# Fitting a minibinder around Tyr113 of a CREG-like domain

A tyrosine offers a partner both a broad aromatic ring and a polar tip, and Tyr113 sits in this site on a CREG-like beta-barrel domain-containing protein from Burkholderiaceae. Its helical neighbours include Arg112 and Leu116, while Leu53, Glu55 and Arg58 form another patch. A 90-residue minibinder meets these surfaces with helices 4 and 5 and the loop between them.

Target sequence: MNIPVTAPIQLLHAQSVGMLATHARQPAGFPFPTVLPYAPDAHHCPVVLVSRLAEHTRNLVADSRAGFLVYDPALDVSNTERVTIVGRFEPTDEAGGTLARRYLRYHPEAERYLALGDFVFYLLRPQRIRYIGGFGAMGWLDAAQWDGFPALAEHEEQALIDALTPGDAAARGFRLLGVDRFGADWVQHGRRARVALNEPQNDLETLHAALAAELRRLG

Starting binder: SDRILEELERVARGDPRLRRFVEALRRAMQARNAREQQRAQAEIRREAERALSPDLARAVLLPQKFVDVPPEDFGRKIRLITKLVLEGLR

Folding the sequences together gives this model.
């Protein structure tokens, strides 16, 4: 059964830590789960910053096939959603570029690891996605459904962040992290949250208006 | 090489808590087996929390960045931590 892409995308953007499953090298081929921070890229794909020394990084170098699980651990198990993305987790050649700048908005503390030179960005390219919502709400998605809406260019996203950030944001401890056609991610006083739009917006003016309306309701 | 540790030792000269942390890093570089490595990690945790700012201590102790390193690469892990701390103090 196929489901709308909106719910699993909203879940991916709402969390900041996920579970990575790699193929162990010893014993060969066994599942090897770990936990790490992530941020979505402009295409809603998980991005992680990993040390070349870490076991899961060495596993990915040997075999890029991976699973990535996101759920909200604060919710009771009967009410929690989860999304599992399977695909290839591979290094990106844009270290220091658009992807890195976006990741650092979500995780500014990560800048210190980049200075070391031993850390590399990895990007998960989805092949198949499993979503489980509440009781009875579940389904599969393919890569085309996941990437079915055009991403914002970096300058478009930045312009929207600038336009939507109130003048007193710093005094309120408020910062926008990212904008996409499905919503916006922010932090206030260290707490992550997401504005979820009812439907994705293809036009920049309607996206701006929809996000502005939702952010005003919260403020 | 031990140049980054020596530089961190120079930075620590006037700070007794930071000196103890740097000594923990030095002892960790000398660990020869898994038991000594475990003790060294526990010591680094304690001394980092005492000597470093909360933000820098958290960065040093973040498990997904440093703890999950194979035992044969323990020395590389300690050098990376030393580099991180030196950059964080500049």
């Amino acid at each position: 059964m196929n489901i709308p892409v909106t719910a699993p995308i909203q879940l991916l953007h709402a969390q900041s830590v996920g579970m990575l499953a790699t193929h162990a090298r010893q014993p060969a081929g066994f599942p090897f789960p770990t936990v790490l921070p992530y941020a979505p890229d402009a295409h809603h794909c998980p991005v992680v910053l990993v040390s070349r020394l870490a076991e899961h990084t060495r596993n990915l170098v040997a075999d890029s096939r991976a699973g990535f699980l996101v759920y909200d651990p604060a919710l009771d198990v009967s009410n929690t959603e989860r999304v599992t993305i399977v695909g290839r987790f591979e290094p990106t050649d844009e270290a220091g570029g658009t992807l890195a700048r976006r990741y650092l908005r979500y995780h500014p503390e990560a800048e210190r690891y980049l200075a070391l030179g031993d850390f590399v960005f990895y990007l998960l390219r989805p092949q198949r996605i499993r979503y489980i919502g509440g009781f009875g709400a579940m389904g599969w998605l393919d890569a085309a459904q996941w990437d079915g809406f055009p991403a914002l260019a970096e300058h478009e996203e930045q312009a929207l962040i600038d336009a939507l950030t109130p003048g007193d944001a710093a005094a309120r401890g408020f910062r926008l992290l990212g904008v996409d056609r499905f919503g916006a991610d922010w932090v206030q006083h260290g707490r992550r949250a997401r504005v979820a739009l009812n439907e994705p917006q293809n036009d920049l003016e309607t996206l701006h208006a929809a996000l502005a309306a939702e952010l005003r309701r919260l403020g | 090489s031990d140049r980054i540790l020596e530089e961190l030792e120079r930075v620590a000269r006037g700070d007794p808590r930071l000196r103890r942390f740097v000594e923990a890093l030095r002892r960790a570089m000398q660990a020869r087996n898994a038991r000594e490595q475990q003790r060294a990690q526990a010591e680094i945790r304690r001394e980092a929390e005492r000597a470093l700012s909360p933000d820098l201590a958290r960065a040093v102790l973040l498990p997904q960045k440093f703890v999950d390193v194979p035992p044969e690469d323990f020395g590389r892990k300690i050098r990376l931590i030393t580099k991180l701390v030196l950059e964080g103090l500049r």

All structures and binding effects here are inferred by computation, not observed. Every mutation is in the binder, and each trial is compared with the reference, the best design up to that point.

## 1. L56Q, K77Y and L84W

The binder's Leu56 grazes target Arg112, Lys77 grazes target Leu53, and Leu84 lies against the target's Arg112, Tyr113 and Leu116. How does binding respond to L56Q, K77Y and L84W?

It is predicted to suffer, and the variant cannot be placed reliably on the target. Tryptophan may be too bulky for position 84, though either accompanying mutation could contribute.

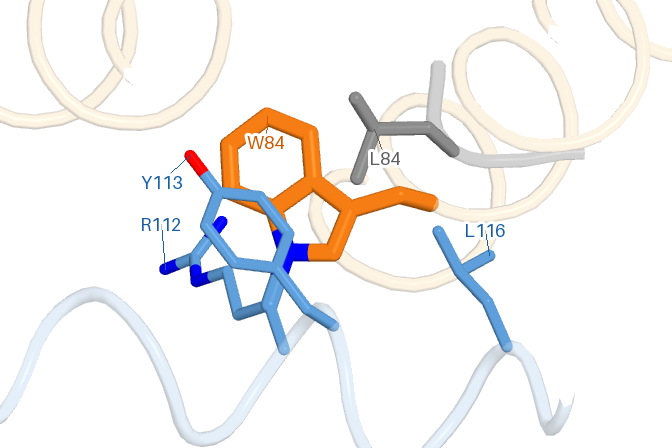
L84W beside target Arg112, Tyr113 and Leu116, with the old side chain gray, the new one orange and target residues blue. The close-ups each come from a single predicted structure, whose polar contacts are dashed; the text goes by what most predictions agree on, which may be fewer bonds.

## 2. A59S, P63L and R76K

In the binder, Ala59 touches target Arg112 and makes a backbone hydrogen bond to target Tyr113. Pro63 has no steady contact, and Arg76 rests on target Leu53, near the like charge of target Arg58. Would A59S, P63L and R76K improve on the reference?

Yes, a large predicted improvement, and all three carry forward. Ser59 keeps the backbone bond and hydrogen-bonds to Arg112, both Ser59 and Leu63 lean on Tyr113, and Lys76 stays on Leu53. The binder's Asp55 and Leu56 also engage Arg112. Replacing proline may steady helix 4, but the credit is shared.

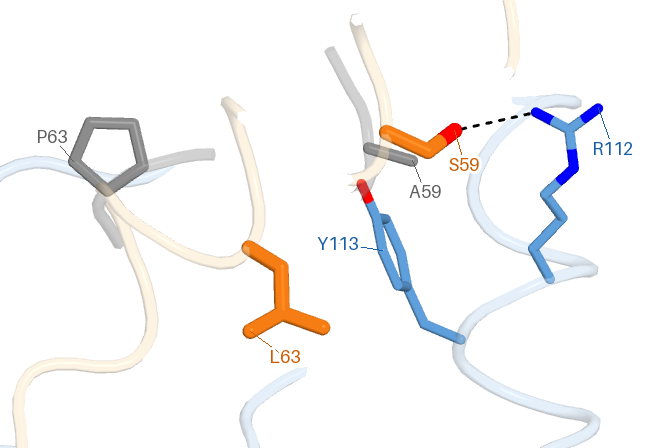
A59S and P63L with target Arg112 and Tyr113.

## 3. D73E, K76L and L80F

The binder's Asp73 forms a salt bridge with target Arg58, Lys76 touches target Leu53, and Leu80 meets the target's Leu116, Asp118 and Phe119. Is there any benefit from D73E, K76L and L80F?

None: they are predicted to be a serious liability. No dependable complex emerges, so the contacts cannot tell us which mutation is responsible.

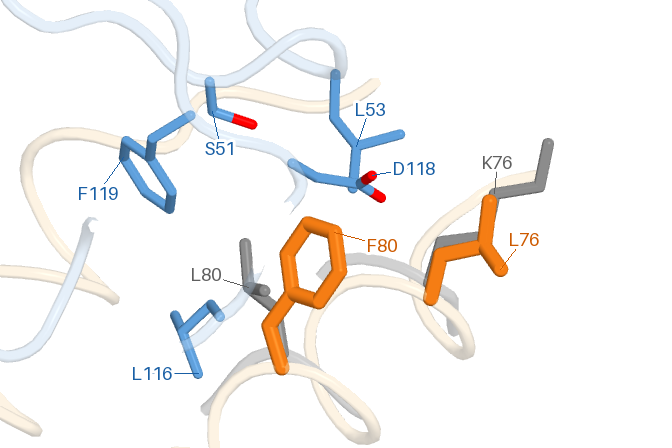
L80F and K76L near target Leu53, Leu116, Asp118 and Phe119.

## 4. D73Y and L80A

D73Y replaces the binder's acidic partner for target Arg58, and L80A shortens the leucine lying on the target's Leu116, Asp118 and Phe119. Is this a weaker or stronger partner?

Much weaker, the prediction says. Tyr73 lies against Arg58 without a salt bridge, and Ala80 only brushes Leu116 and Asp118. Lost hydrophobic bulk at 80 is a plausible cause, although the two mutations are not separated.

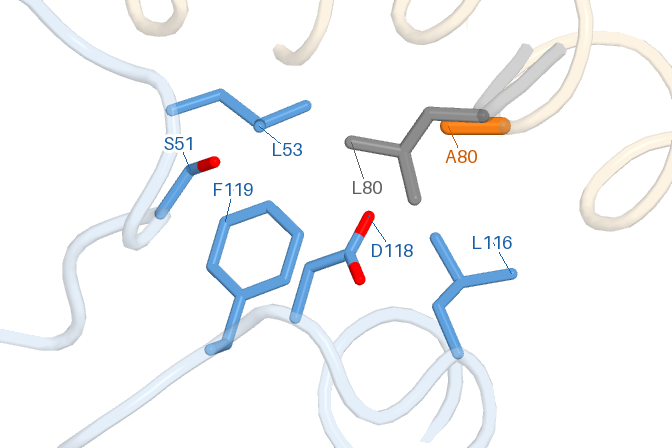
L80A near target Leu116, Asp118 and Phe119.

## 5. L18V, E49R, D55S and E87L

The binder's Asp55 holds target Arg112 through a salt bridge and a backbone hydrogen bond, while Leu18, Glu49 and Glu87 have no lasting target contact. What do L18V, E49R, D55S and E87L do to binding?

They improve it in the prediction, and all four enter the reference. Ser55 keeps the backbone bond and hydrogen-bonds to the target's Glu109 and Arg112. Leu87 reaches target Ala115, binder Leu80 loses target Phe119, and Val18 and Arg49 stay off the interface. Serine may suit a spot with both charges nearby, and leucine adds a nonpolar contact.

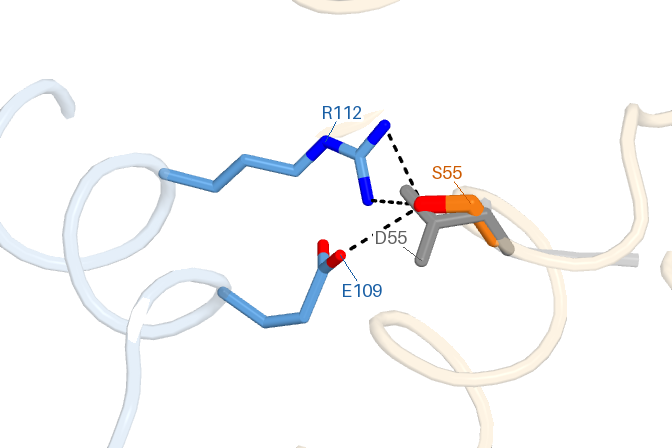
D55S with target Glu109 and Arg112.

## 6. L62R, L63I and L84Y

The binder's Leu62 skims target Tyr113, Leu63 rests on it, and Leu84 meets it along with the target's Arg112 and Leu116. Would a switch to L62R, L63I and L84Y be an advance?

No, a large predicted setback. Tyr84 keeps the same neighbours, but Arg62 and Ile63 only graze Tyr113, and the binder's Ser55 and Leu56 let go of Arg112. A new salt bridge from binder Lys83 to target Asp118 does not compensate. The altered shapes may unseat helix 4.

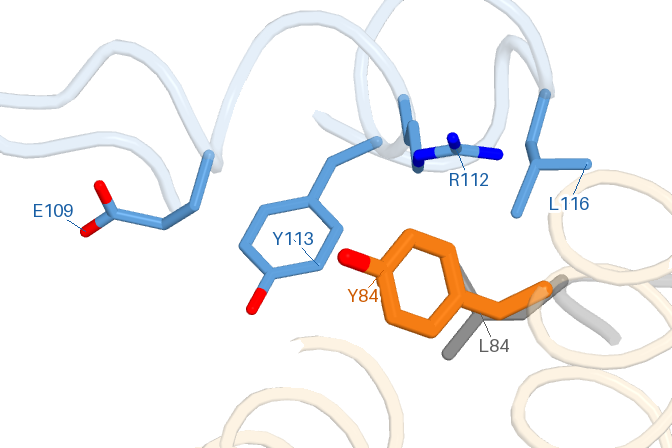
L84Y among target Glu109, Arg112, Tyr113 and Leu116.

## 7. V69N and P70V

In the binder's loop, Val69 sits against target Leu53, and Pro70 lightly touches the target's Glu55 and Arg58. Does anything come of V69N and P70V?

Only a predicted loss. Asn69 and Val70 make glancing contacts, although the binder's Val67 and Asp73 now reach Leu53. Polar asparagine is probably a poorer match for leucine, and removing proline may loosen the loop.

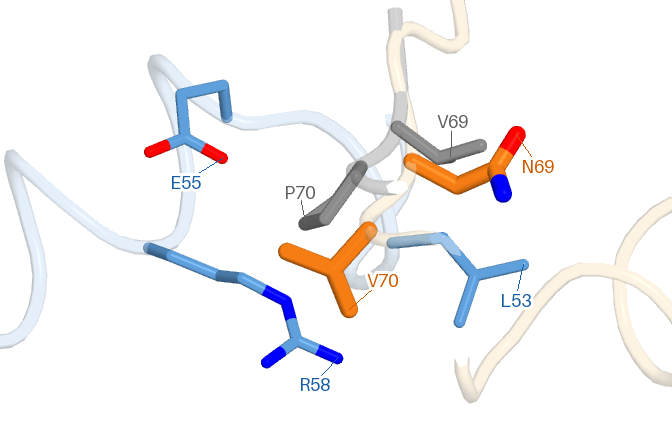
P70V and V69N near target Leu53, Glu55 and Arg58.

## 8. L62G and D73V

L62G removes a binder side chain that skims target Tyr113, and D73V removes the charge paired with target Arg58. Is the variant weaker or stronger?

Apparently neither, by prediction, so the reference stays. Gly62 still grazes Tyr113, Val73 meets target Leu53, and binder Leu63 gains a backbone hydrogen bond to Tyr113. The salt bridge seems dispensable here, perhaps because the new contacts offset it.

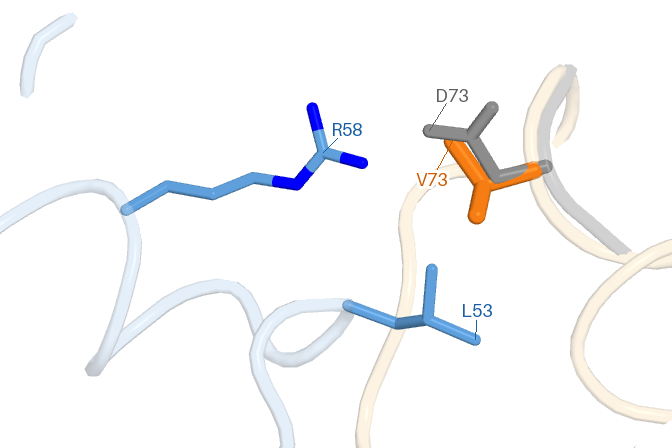
D73V with target Leu53 and Arg58.

## 9. S59R, V67M and L84K

The binder's Ser59 hydrogen-bonds to the target's Arg112 and Tyr113, Val67 touches the target's Ser51 and Phe119, and Leu84 lies on the target's Arg112, Tyr113 and Leu116. How does binding fare with S59R, V67M and L84K?

Predicted binding is severely impaired, with no trustworthy placement on the target. Two new positive charges near Arg112 could repel it, though Met67 cannot be cleared.

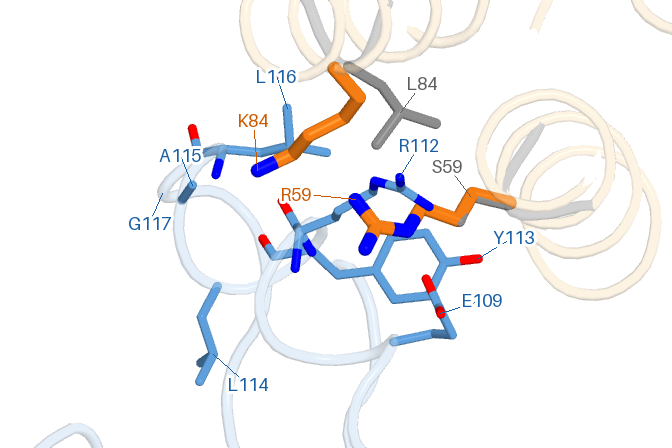
S59R and L84K laid onto the earlier design's pose, near target Arg112, Tyr113 and Leu116.

## 10. S59G and L87F

S59G strips away the binder side chain that sits between the target's Arg112 and Tyr113, and L87F enlarges the one touching target Ala115. Would this pair serve better than the reference?

No, it is a predicted step back. Phe87 extends to target Leu116, but Gly59 retains only the backbone bond to Tyr113, and binder Leu56 loses Arg112. The missing hydroxyl and glycine's flexibility within a helix are both likely costs.

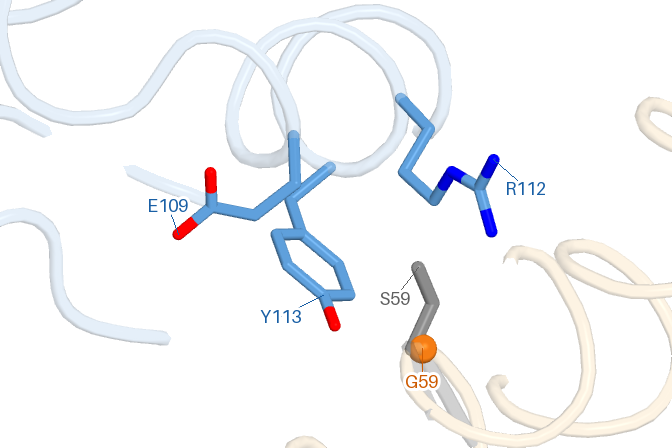
S59G near target Glu109, Arg112 and Tyr113.

## 11. F66L and G88A

The binder's Phe66 spreads across the target's Val35, Leu36 and Pro37, while Gly88 makes no steady contact. Is there anything to gain from F66L and G88A?

Yes, a predicted benefit, and both are kept. Leu66 touches only Leu36, and Ala88 brushes target Arg112. Binder Leu62 settles on target Tyr113, and binder Val67 trades target Phe119 for Leu53. The smaller leucine may let helix 4 seat better, or alanine may stabilise helix 5.

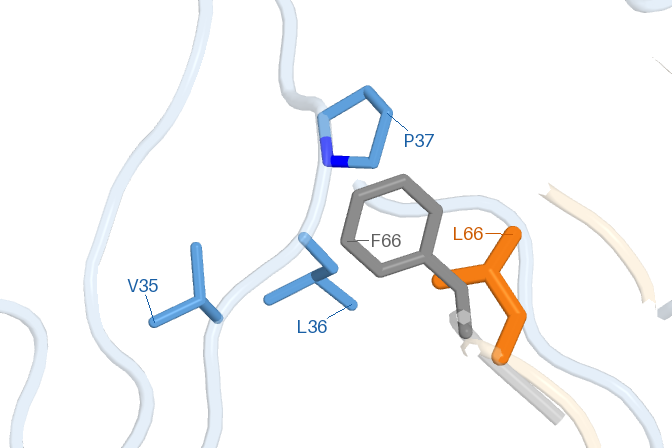
F66L with target Val35, Leu36 and Pro37.

## 12. L80F, L84M and L87I

On binder helix 5, Leu80 contacts the target's Leu53, Leu116 and Asp118, Leu84 the target's Arg112, Tyr113 and Leu116, and Leu87 the target's Ala115. Do L80F, L84M and L87I weaken or strengthen the partnership?

Neither, as modelled, and they are not adopted. Phe80 and Met84 keep the same partners, Ile87 loosens on Ala115, and the binder's Leu63 and Val67 reach target Phe119. Flexible methionine appears to stand in for leucine. Phe80 is tolerated here, so it may not explain trial 3 alone.

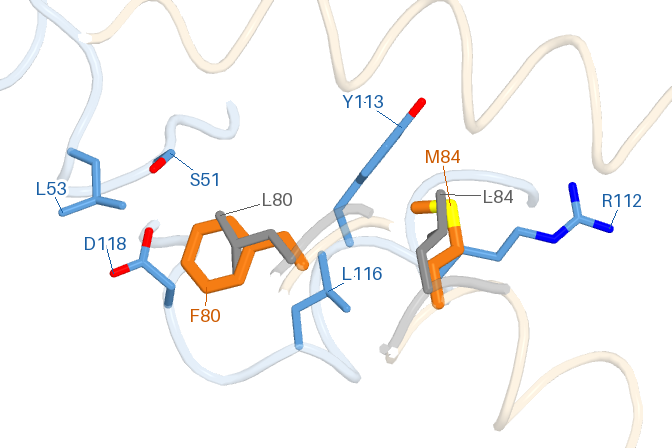
L80F and L84M near target Leu53, Arg112, Tyr113, Leu116 and Asp118.

## 13. R49E and S59A

R49E and S59A restore two starting residues. The binder's Arg49 has no steady target contact, whereas Ser59 bonds to the target's Arg112 and Tyr113. What happens to binding?

It is predicted to weaken. Ala59 keeps only the backbone bond to Tyr113, and binder Leu56 again loses Arg112. Since Glu49 also stays off the interface, this points to the serine hydroxyl, though an indirect charge effect remains possible.

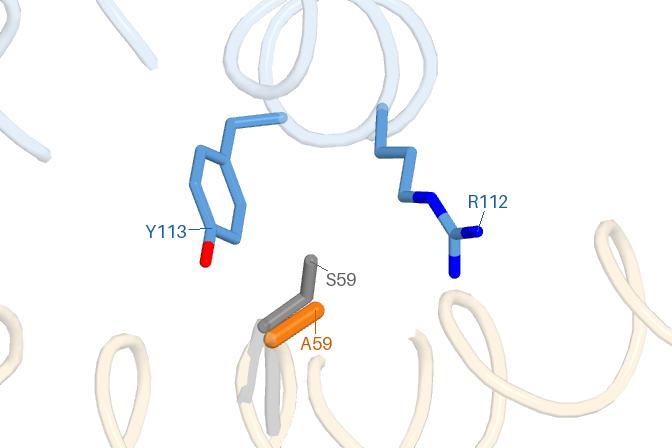
S59A beside target Arg112 and Tyr113.

## 14. S55Q, L62W, D68M and P70E

The binder's Ser55 hydrogen-bonds to target Arg112, Leu62 rests on target Tyr113, Asp68 bonds backbone to backbone with target Glu55, and Pro70 grazes target Arg58. Would S55Q, L62W, D68M and P70E make a better binder?

No, a predicted setback. Gln55 merely brushes Arg112, and Trp62 leaves Tyr113 for target Pro37. Met68 preserves the backbone bond, which needs no particular side chain. Glu70 gains a salt bridge to target Arg25 but approaches the like charge of Glu55. The loosened hold on Arg112 and Tyr113 probably matters.

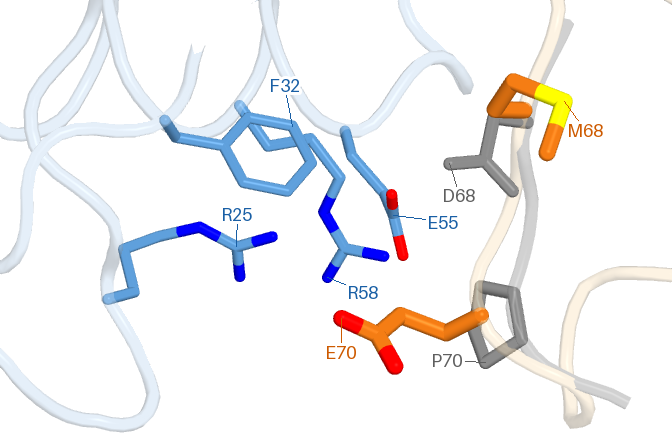
D68M and P70E near target Arg25, Phe32, Glu55 and Arg58.

## 15. S55M, L63K, D68N and L84F

The binder's Ser55 bonds to target Arg112, Leu63 and Leu84 both contact target Tyr113, and Asp68 pairs with the backbone of target Glu55. Is there any advantage in S55M, L63K, D68N and L84F?

None: the predicted penalty is heavy, and the binder finds no convincing position. Losing a hydroxyl at 55, introducing charge at 63 and adding a ring at 84 could each disturb the fit.

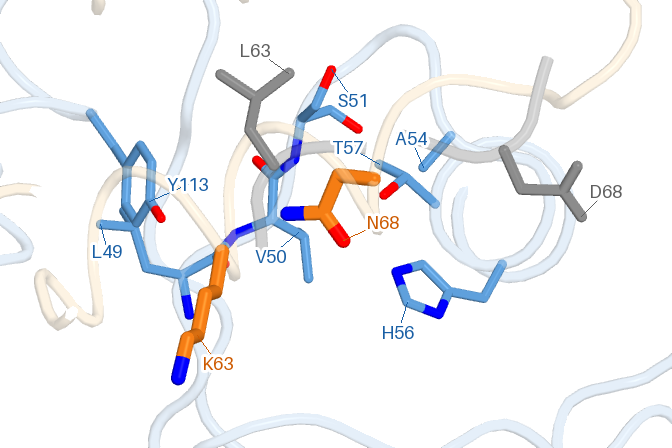
D68N and L63K laid onto the earlier design's pose, near target Ser51, Ala54, His56 and Tyr113.

## 16. L56P, D68K, K83R and L84F

The binder's Leu56 and Leu84 touch target Arg112, Asp68 bonds to the backbone of target Glu55, and Lys83 bonds to that of target Leu116. Is the partner carrying L56P, D68K, K83R and L84F weaker or stronger?

Far weaker, the modelling suggests, and its placement is uncertain. Proline may distort helix 4, and an aromatic residue at 84 again accompanies a loss, but neither effect is isolated.

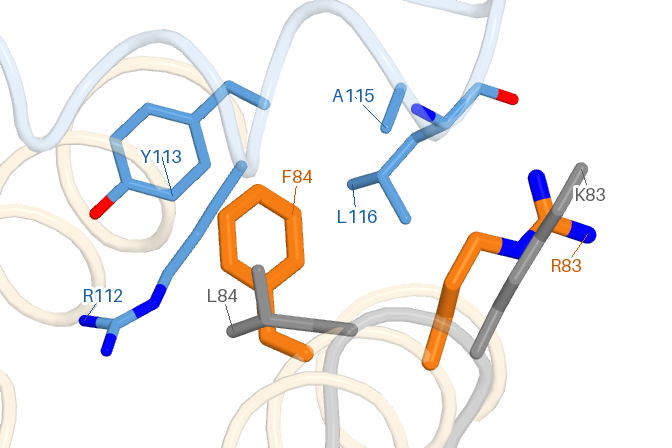
L84F and K83R laid onto the earlier design's pose, near target Arg112, Tyr113, Ala115 and Leu116.

## 17. L56D, S59D and L62I

The binder's Leu56 leans on target Arg112, Ser59 bonds to both that residue and target Tyr113, and Leu62 lies on the tyrosine. How is binding affected by L56D, S59D and L62I?

It is predicted to fall sharply. Both aspartates form salt bridges with Arg112, yet position 59 loses its bond to Tyr113 and Ile62 only skims that residue. Binder Ser55 loses its bonds to Arg112, and binder Leu80 loses target Leu116. Pairing charges apparently cannot replace the close fit of the neutral residues.

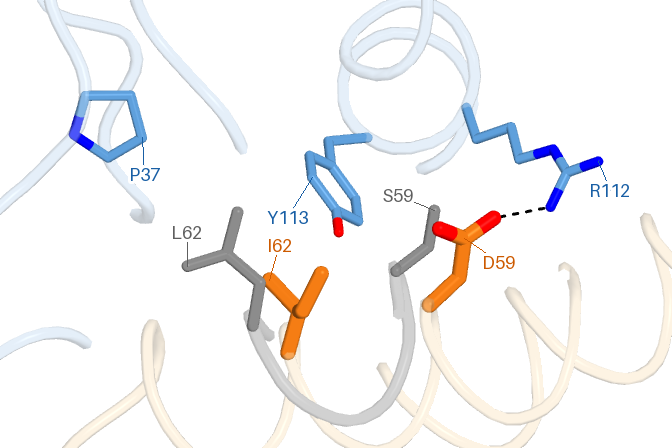
S59D and L62I near target Pro37, Arg112 and Tyr113.

## What the predictions favor

The best design comes from trial 11 and carries L18V, E49R, D55S, A59S, P63L, F66L, R76K, E87L and G88A. Its predicted binding is far better than the starting binder's, and its interface is modelled with confidence.

Final binder: SDRILEELERVARGDPRVRRFVEALRRAMQARNAREQQRAQAEIRREARRALSPSLARSVLLLQKLVDVPPEDFGKKIRLITKLVLLALR

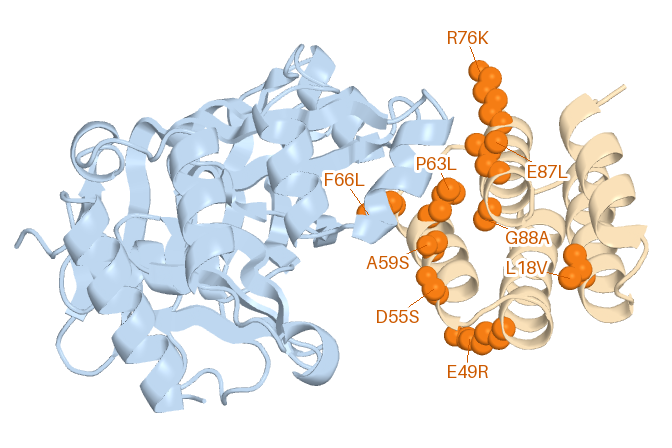
The whole final complex, with the target pale blue, the binder pale orange and side chains that differ from the start as orange spheres.

At the target's Arg112 and Tyr113, the predictions favor small hydrogen-bonding side chains surrounded by leucines. Binder Ser59 has the best support, joined by Ser55, with Leu56 on the arginine and Leu62 and Leu63 on the tyrosine. Position 62 also tolerates glycine in one combination.

Along binder helix 5, they favor a substantial hydrophobic residue at 80, leucine or perhaps methionine at 84, Lys83 bonded to the backbone of target Leu116, and leucine at 87 against target Ala115. Around the loop, the binder's Leu66 meets target Leu36, its Val67, Val69 and Lys76 cover target Leu53, and its backbone at 68 bonds to target Glu55. The salt bridge from binder Asp73 to target Arg58 appears replaceable.

The predictions disfavor variants with aromatic or charged residues at binder position 84, charge at 59 or 63, long side chains at 55, or alanine at 80, although each was tried only alongside other mutations. Above all, they argue against gaining a salt bridge at the cost of the fit around the target's Arg112 and Tyr113.